# Reading mutations in a nanobody against a type IV pilin

The target is a type IV pilin protein from Moraxellaceae: MIVVAILGVLAAIAYPSYQRYVIKTKRADMMVEMQQISSKIEANKTTYRRYDRIPLNTIFTNTVSGTGTTFPNSGTPIYNITITPSSGTTLGGEQWTLTAKPIVGGKMASDGDLTLNHRGVKCRTTITPCTGNNWN

The starting nanobody, numbered sequentially like the target: QVQLQESGGGLVQAGGSLRLSCAASGTIFRVENWGWYRQAPGKERELVAGITGSGEKNYADSVKSRFTISRDNAKNTVYLQMNSLKPEDTAVYYCAAEGRDDGFTDYWGQGTQVTVSS

Modelled complex:
Amino acid sequence: MIVVAILGVLAAIAYPSYQRYVIKTKRADMMVEMQQISSKIEANKTTYRRYDRIPLNTIFTNTVSGTGTTFPNSGTPIYNITITPSSGTTLGGEQWTLTAKPIVGGKMASDGDLTLNHRGVKCRTTITPCTGNNWN
Amino acid sequence: QVQLQESGGGLVQAGGSLRLSCAASGTIFRVENWGWYRQAPGKERELVAGITGSGEKNYADSVKSRFTISRDNAKNTVYLQMNSLKPEDTAVYYCAAEGRDDGFTDYWGQGTQVTVSS
Repeated sequence: MIVVAILGVLAAIAYPSYQRYVIKTKRADMMVEMQQISSKIEANKTTYRRYDRIPLNTIFTNTVSGTGTTFPNSGTPIYNITITPSSGTTLGGEQWTLTAKPIVGGKMASDGDLTLNHRGVKCRTTITPCTGNNWN
Repeated sequence: QVQLQESGGGLVQAGGSLRLSCAASGTIFRVENWGWYRQAPGKERELVAGITGSGEKNYADSVKSRFTISRDNAKNTVYLQMNSLKPEDTAVYYCAAEGRDDGFTDYWGQGTQVTVSS
């Protein structure tokens, strides 16, 4: 059937674009969560008065494991989120950096890490040099 | 210190098979997620296969049905069974491990060469 062959060829052309869109969407979801964590840090600074007093479990949405957590908060994780510096179960200081790293062996493995620091500088490790707006 | 040791690479004819192994060693080390990656000359490193702590497996489309990833938690080891090898599979293969209790640190092996001749 000629029509079935044509649809098969069109699907083969469209499928790589769909996969890139899905990856971009998952990256964007992680970016939103990272900015929410940043906002929680500043809100908790008001409560705890020192960055090194802010408990990690007040700034991460998911359960904290060691000095990090996972994203999304339900289902299979696709990113690990860590923050440096840390001190036991608290943020370690004012000059912090959030890193969202694709899980080892996961679908985002080639997409690179996302970082957001205390000054709002945004980097993605597959884009060099970092100019502070490299999440897109 | 955590160390990853790959083994099982080498030269094989097209249609042949190889089994790669990677063992993690070190004081108080638990691997949550494993991955096999490969890098051909002049190309970016790509995921070949991954296996999570819950046993969920991911494969690159180019190796699906030909490669099988498995893990042995007692030996802290991951395996990649590579069947029906093609010249396009020629690359340096890297083992990667993600530690569970050390802040999700990634560890990488030094790589093992796999060469598939036609």

Every structure and binding outcome here is computed; nothing is measured.

## 1. Candidate one

Do p.Thr52Ile, p.Asp101Ser and p.Gly103Ile improve or worsen predicted binding? They improve it, making this the incumbent.

Neither Thr52 (CDR2) nor Gly103 (CDR3) holds the target steadily. The new Ile52 rests against target Ile103 and Gly105, while the binder's Ile103 meets target Thr69 and Asn80, hydrogen-bonding to the latter through its backbone. Ser101 makes no lasting contact. Added nonpolar surface plausibly helps, though no mutation is tested alone.

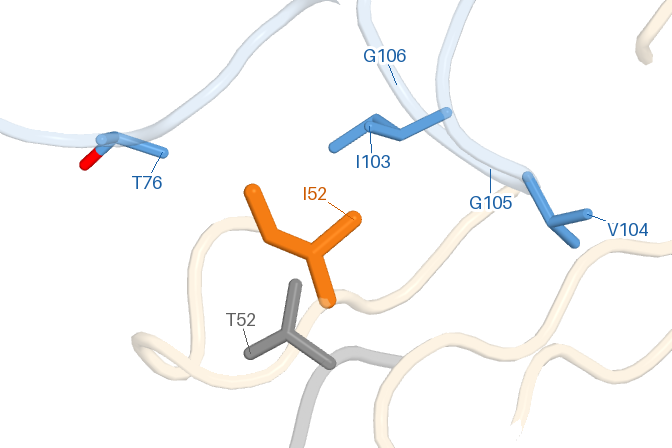
The p.Thr52Ile site, with the old side chain gray, the new one orange and target residues, including Ile103 and Gly105, blue. These views use one predicted model apiece and draw its polar contacts as dashes; the text counts only contacts that most of the models share.

## 2. Candidate two

What is the predicted consequence of p.Asn33Ala, p.Asn58Asp and p.Asp106Asn? Decline, and a steep one.

In the incumbent, Asn33 (CDR1) touches target Val104, Asn58 (CDR2) hydrogen-bonds to the backbone of target Gly105, and Asp106 (CDR3) forms a salt bridge with target Lys101. The candidate cannot be placed reliably, so the cause stays open.

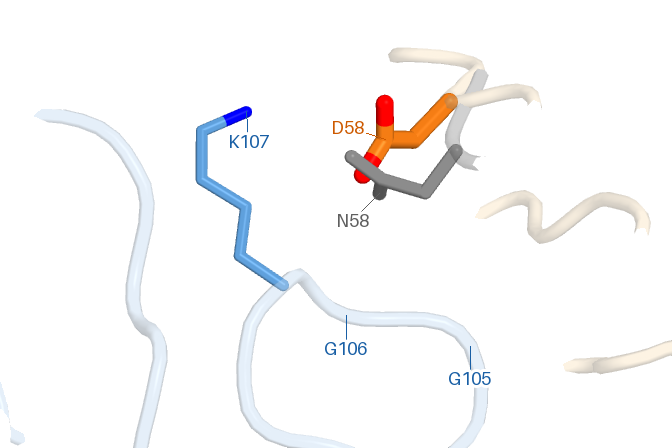
The p.Asn58Asp site beside target Gly105, Gly106 and Lys107.

## 3. Candidate three

How do p.Asn58Glu, p.Glu98Thr and p.Ile103Asn affect binding strength? It is predicted to decrease.

Glu58 still reaches target Lys107 but loses the Gly105 bond, perhaps because a carboxylate cannot donate hydrogen bonds as an amide does. In CDR3, the shorter Thr98 gives up Glu98's bonds to target Asn80 and the Val104 backbone, and Asn103 finds no stable partner.

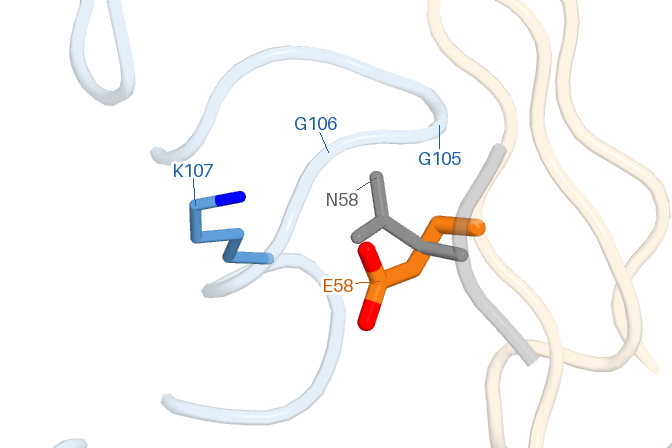
The p.Asn58Glu site with target Gly105 through Lys107.

## 4. Candidate four

Would p.Asn33Tyr, p.Glu56Gln and p.Phe104Asn tighten or loosen the modelled grip? Loosen it greatly.

No dependable complex emerges. The incumbent's Phe104, in CDR3, covers target Thr67, Gly68, Asn80 and Thr82, which a small amide probably cannot match. Tyr33 also adds bulk near target Val104, while the binder's Glu56 has little contact to lose.

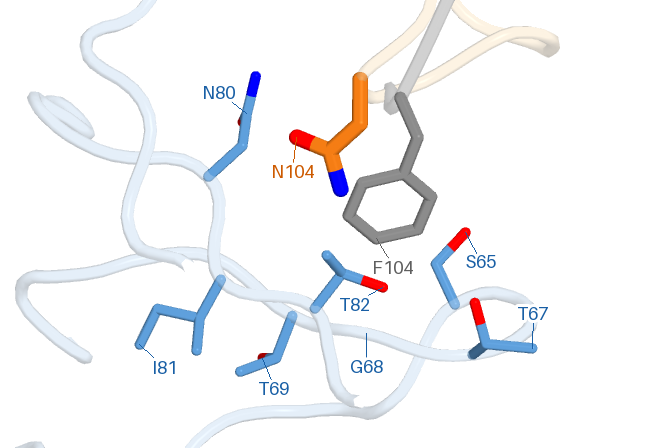
The p.Phe104Asn site, overlaid on the incumbent's pose, near target Gly68, Asn80 and Thr82.

## 5. Candidate five

Do p.Gly50Tyr, p.Ser54Lys and p.Phe104Glu reduce predicted binding? Yes, sharply.

The nanobody docks differently. Tyr50 replaces a CDR2 glycine that skims target Gly105, and now meets target Thr70, Asn80 and Ile103. Neither Lys54 nor Glu104 engages steadily. The new ring's contacts apparently cannot make up for the lost arrangement.

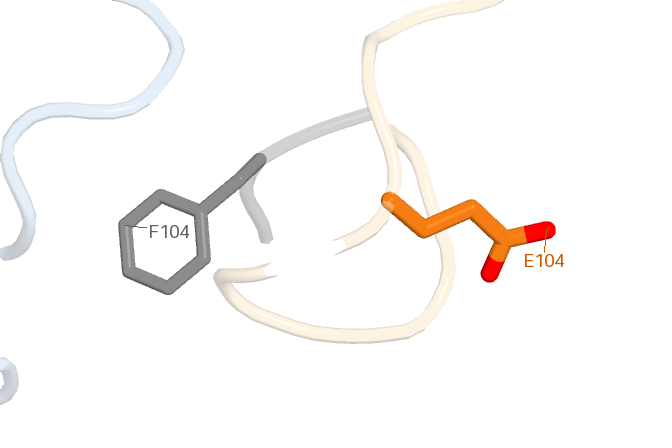
The p.Phe104Glu site, with the old binder overlaid on the new pose and no target residue near enough to draw.

## 6. Candidate six

Is predicted binding better or worse with p.Gly35Leu, p.Ser54Glu and p.Asn58Phe? Far worse.

With the placement uncertain, only the old contacts offer clues. The binder's Gly35 lies just beside target Val104 and Gly105, where leucine may not fit, and Phe58 lacks the amide that bonds to Gly105. The replaced Ser54 only brushes target Thr76.

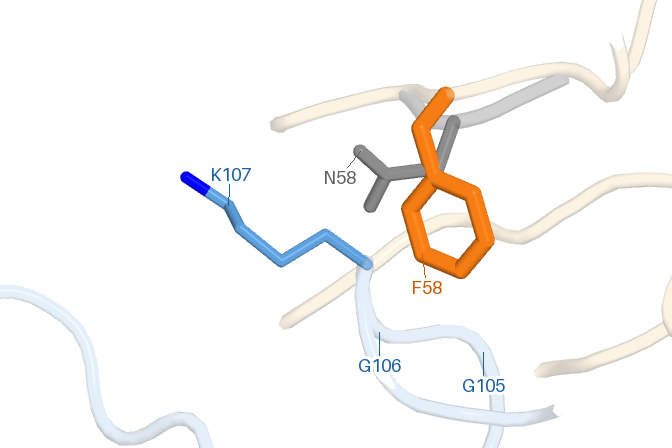
The p.Asn58Phe site, superimposed on the incumbent's pose, by target Gly105 through Lys107.

## 7. Candidate seven

Which word describes the expected effect of p.Ile52Thr, p.Ile103Pro and p.Thr105Ala? Decline.

Restoring the smaller, more polar Thr52 leaves only faint contact with target Ile103 and Gly105. The binder's Pro103 keeps the backbone bond to target Asn80 but loses isoleucine's snug fit against Thr69 and Asn80. Binder position 105 stays uninvolved. Reduced nonpolar contact is a reasonable explanation.

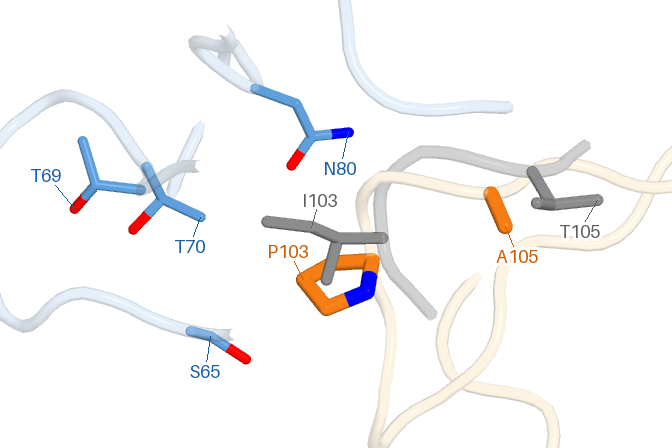
The p.Ile103Pro and p.Thr105Ala sites with target Ser65, Thr69, Thr70 and Asn80.

## 8. Candidate eight

What do p.Asn33Ile, p.Gly50Asn and p.Asn58Arg do to binding strength? It falls heavily in the prediction.

No trustworthy binding mode appears. All three binder positions face the target's Val104–Lys107 loop. Asn50 may crowd it, and Arg58 would bring positive charge near Lys107, but these remain guesses.

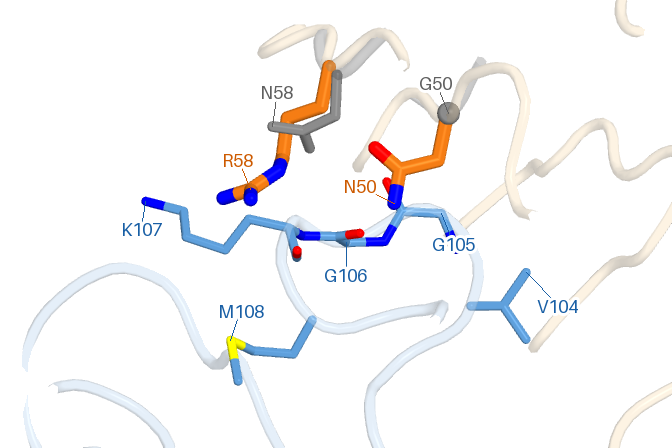
The p.Asn58Arg and p.Gly50Asn sites, laid over the incumbent's pose, along target Val104 through Met108.

## 9. Candidate nine

Should p.Gly35Gln, p.Ile52Arg and p.Glu98Leu tighten or loosen the grip? The prediction is much looser.

Again the docking is unresolved. Leu98 cannot make glutamate's side-chain hydrogen bonds, Arg52 puts a charge where isoleucine meets the target's nonpolar Ile103, and Gln35 adds bulk beside target Val104. Any could contribute.

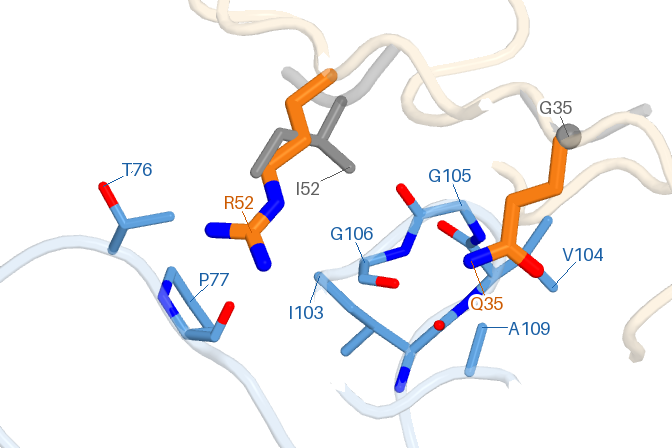
The p.Ile52Arg and p.Gly35Gln sites, placed on the incumbent's pose, near target Ile103, Val104 and Gly105.

## 10. Candidate ten

Do p.Glu32Lys, p.Gly99Leu and p.Asp106Ser reduce predicted binding? No, they increase it, and this candidate becomes the incumbent.

Binder positions 32 and 99 have no steady contact before or after, and Ser106 surrenders the salt bridge to target Lys101, so that bridge seems dispensable here. Elsewhere, the binder's Ala96 gains contact with target Val104, and its Glu98 with target Ile103. CDR3 may settle more closely, but the mutated residues' own contacts do not explain the gain.

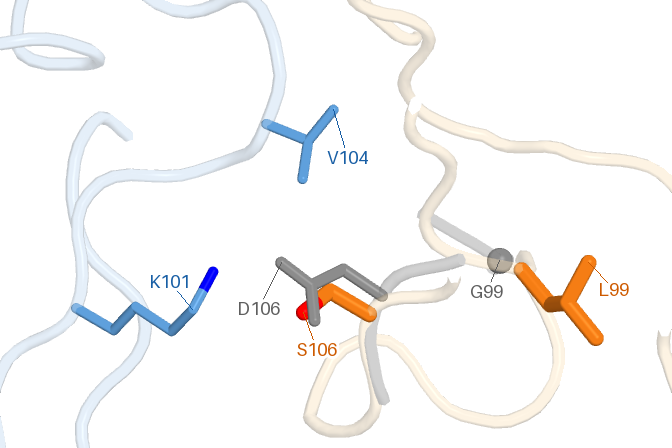
The p.Asp106Ser and p.Gly99Leu sites with target Lys101 and Val104.

## 11. Candidate eleven

Do p.Ile52Leu, p.Glu98Met and p.Phe104Asn help or harm predicted binding? They harm it considerably.

Leu52 keeps target Gly105 but loses target Ile103. Met98 preserves contact with target Ile103 and Val104 without glutamate's hydrogen bonds. Asn104 bonds to the backbone of target Ser65 yet releases Thr69 and Asn80. Similar size at binder positions 52 and 98 seemingly does not guarantee a similar fit.

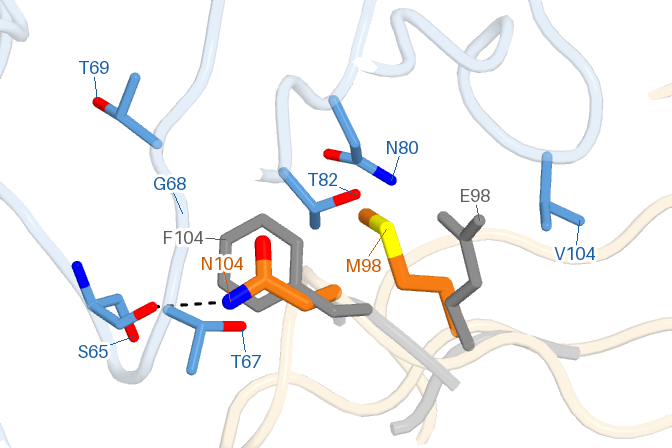
The p.Phe104Asn and p.Glu98Met sites among target Ser65, Gly68, Asn80, Thr82 and Val104.

## 12. Candidate twelve

What change is predicted for p.Lys57Ile, p.Ile103Pro and p.Ser106Ala? None, or nearly so; the incumbent stays.

Binder position 57 remains out of contact, and Ala106 only grazes target Val104. Pro103 again retains the backbone bond to target Asn80. Its tolerance here suggests that Thr52 accounts for candidate seven's decline, although the backgrounds differ.

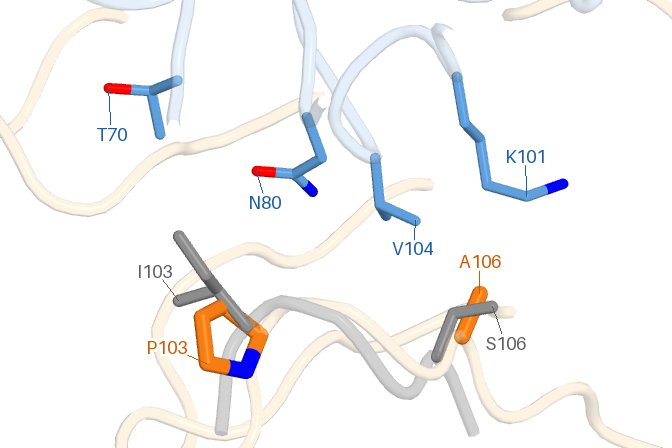
The p.Ile103Pro and p.Ser106Ala sites with target Thr70, Asn80, Lys101 and Val104.

## 13. Candidate thirteen

What is the impact of p.Ile51Val, p.Asn58Asp and p.Phe104Leu on binding strength? A large decrease is predicted.

Val51, like isoleucine, hardly reaches the target. Asp58 loses the bond to target Gly105, consistent with the need for a donor. Leu104 contacts target Thr67, Gly68 and Thr82 but not Ser65, Thr69 or Asn80, suggesting that hydrophobicity cannot replace a broad ring.

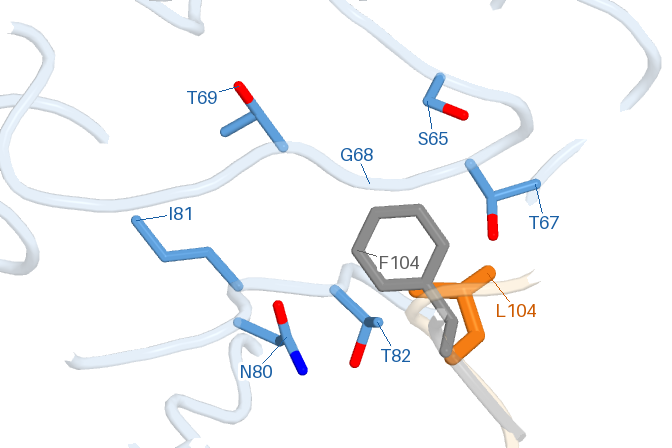
The p.Phe104Leu site near target Thr67, Gly68, Asn80 and Thr82.

## 14. Candidate fourteen

Would p.Asn33Tyr, p.Ile52Pro and p.Glu56Tyr tighten or loosen the computed hold? Loosen it markedly.

Tyr33 adds contact with target Ile103, but Pro52 shifts from that residue toward target Gly106. Tyr56 forfeits the salt bridge that this incumbent's Glu56 makes with target Lys107, and the binder's Asn58 slips off that lysine too. CDR2's fit appears to suffer.

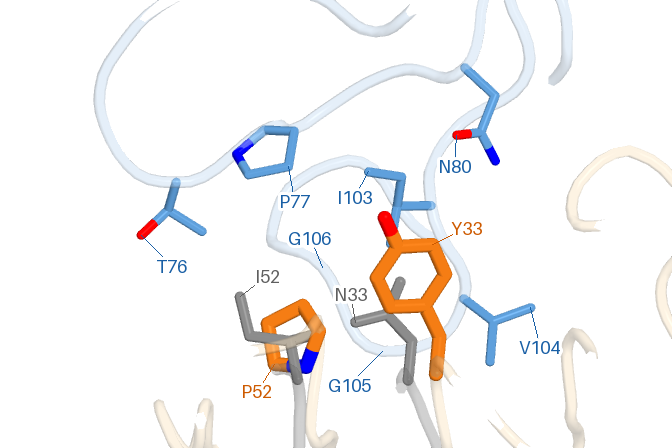
The p.Ile52Pro and p.Asn33Tyr sites beside target Ile103 through Gly106.

## 15. Candidate fifteen

Do p.Asn58Leu, p.Glu98Gly and p.Ser106Leu weaken predicted binding? Yes, severely.

The complex cannot be modelled with confidence. Leu58 and Gly98 remove side chains that hydrogen-bond to target Gly105, Val104 and Asn80, a likelier cause than replacing the lightly engaged Ser106.

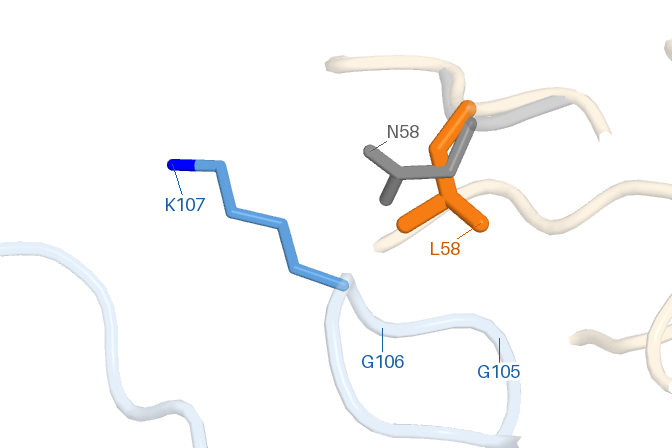
The p.Asn58Leu site, set onto the incumbent's pose, with target Gly105 through Lys107.

## 16. Candidate sixteen

Do p.Asn58Ser, p.Ile103Phe and p.Phe104Val improve or worsen modelled binding? They worsen it.

Ser58 can donate a hydrogen bond but seems too short to reach target Gly105. Val104 in the binder keeps only target Thr82, while Phe103 spreads over target Ser65, Gly68, Thr69, Thr70 and Asn80. Moving the ring one position may partly compensate.

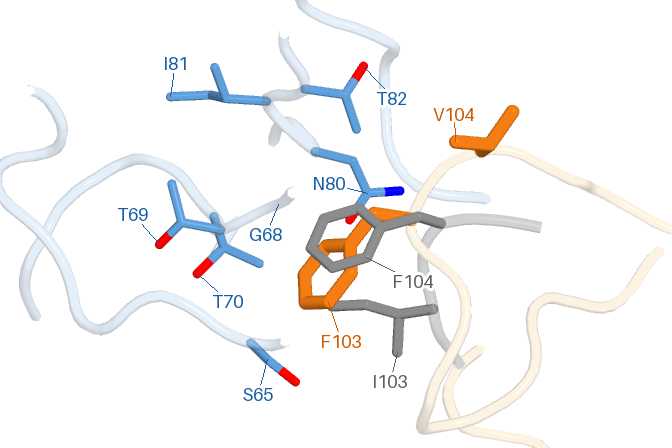
The p.Phe104Val and p.Ile103Phe sites across target Ser65, Gly68, Thr69, Asn80 and Thr82.

## What this pilin asks of a binder

Candidate ten is the best overall, carrying p.Glu32Lys, p.Thr52Ile, p.Gly99Leu, p.Asp101Ser, p.Gly103Ile and p.Asp106Ser. It is predicted to bind far better than the start, with moderate confidence in its interface.

Its sequence is: QVQLQESGGGLVQAGGSLRLSCAASGTIFRVKNWGWYRQAPGKERELVAGIIGSGEKNYADSVKSRFTISRDNAKNTVYLQMNSLKPEDTAVYYCAAELRSDIFTSYWGQGTQVTVSS

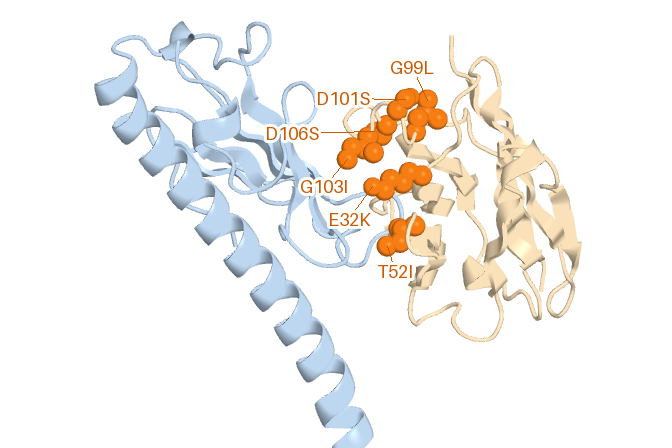
The final complex, with the target pale blue, the binder pale orange and the changed side chains as orange spheres.

Because mutations come in groups, each preference is an inference. Around the target's Ile103–Ser110 loop, the predictions favor a nonpolar Ile52, an Asn58 amide reaching the backbone, and Glu56 opposite target Lys107. The binder's Asn33 and Ala96 flank target Val104, and its untested framework residues Tyr37 and Leu47 hold target Gly105 and Ala109.

They also favor binder Glu98 linking that loop to target Asn80, and an aromatic Phe104 across the strands bearing target Gly68 and Thr82. Binder position 103 supplies a backbone bond to Asn80, with isoleucine or proline, and position 106 can be small and uncharged.

The predictions argue against enlarging the binder's Gly35 or Gly50, or replacing its Asn33, Asn58, Glu98 or Phe104: every candidate that does so fares worse.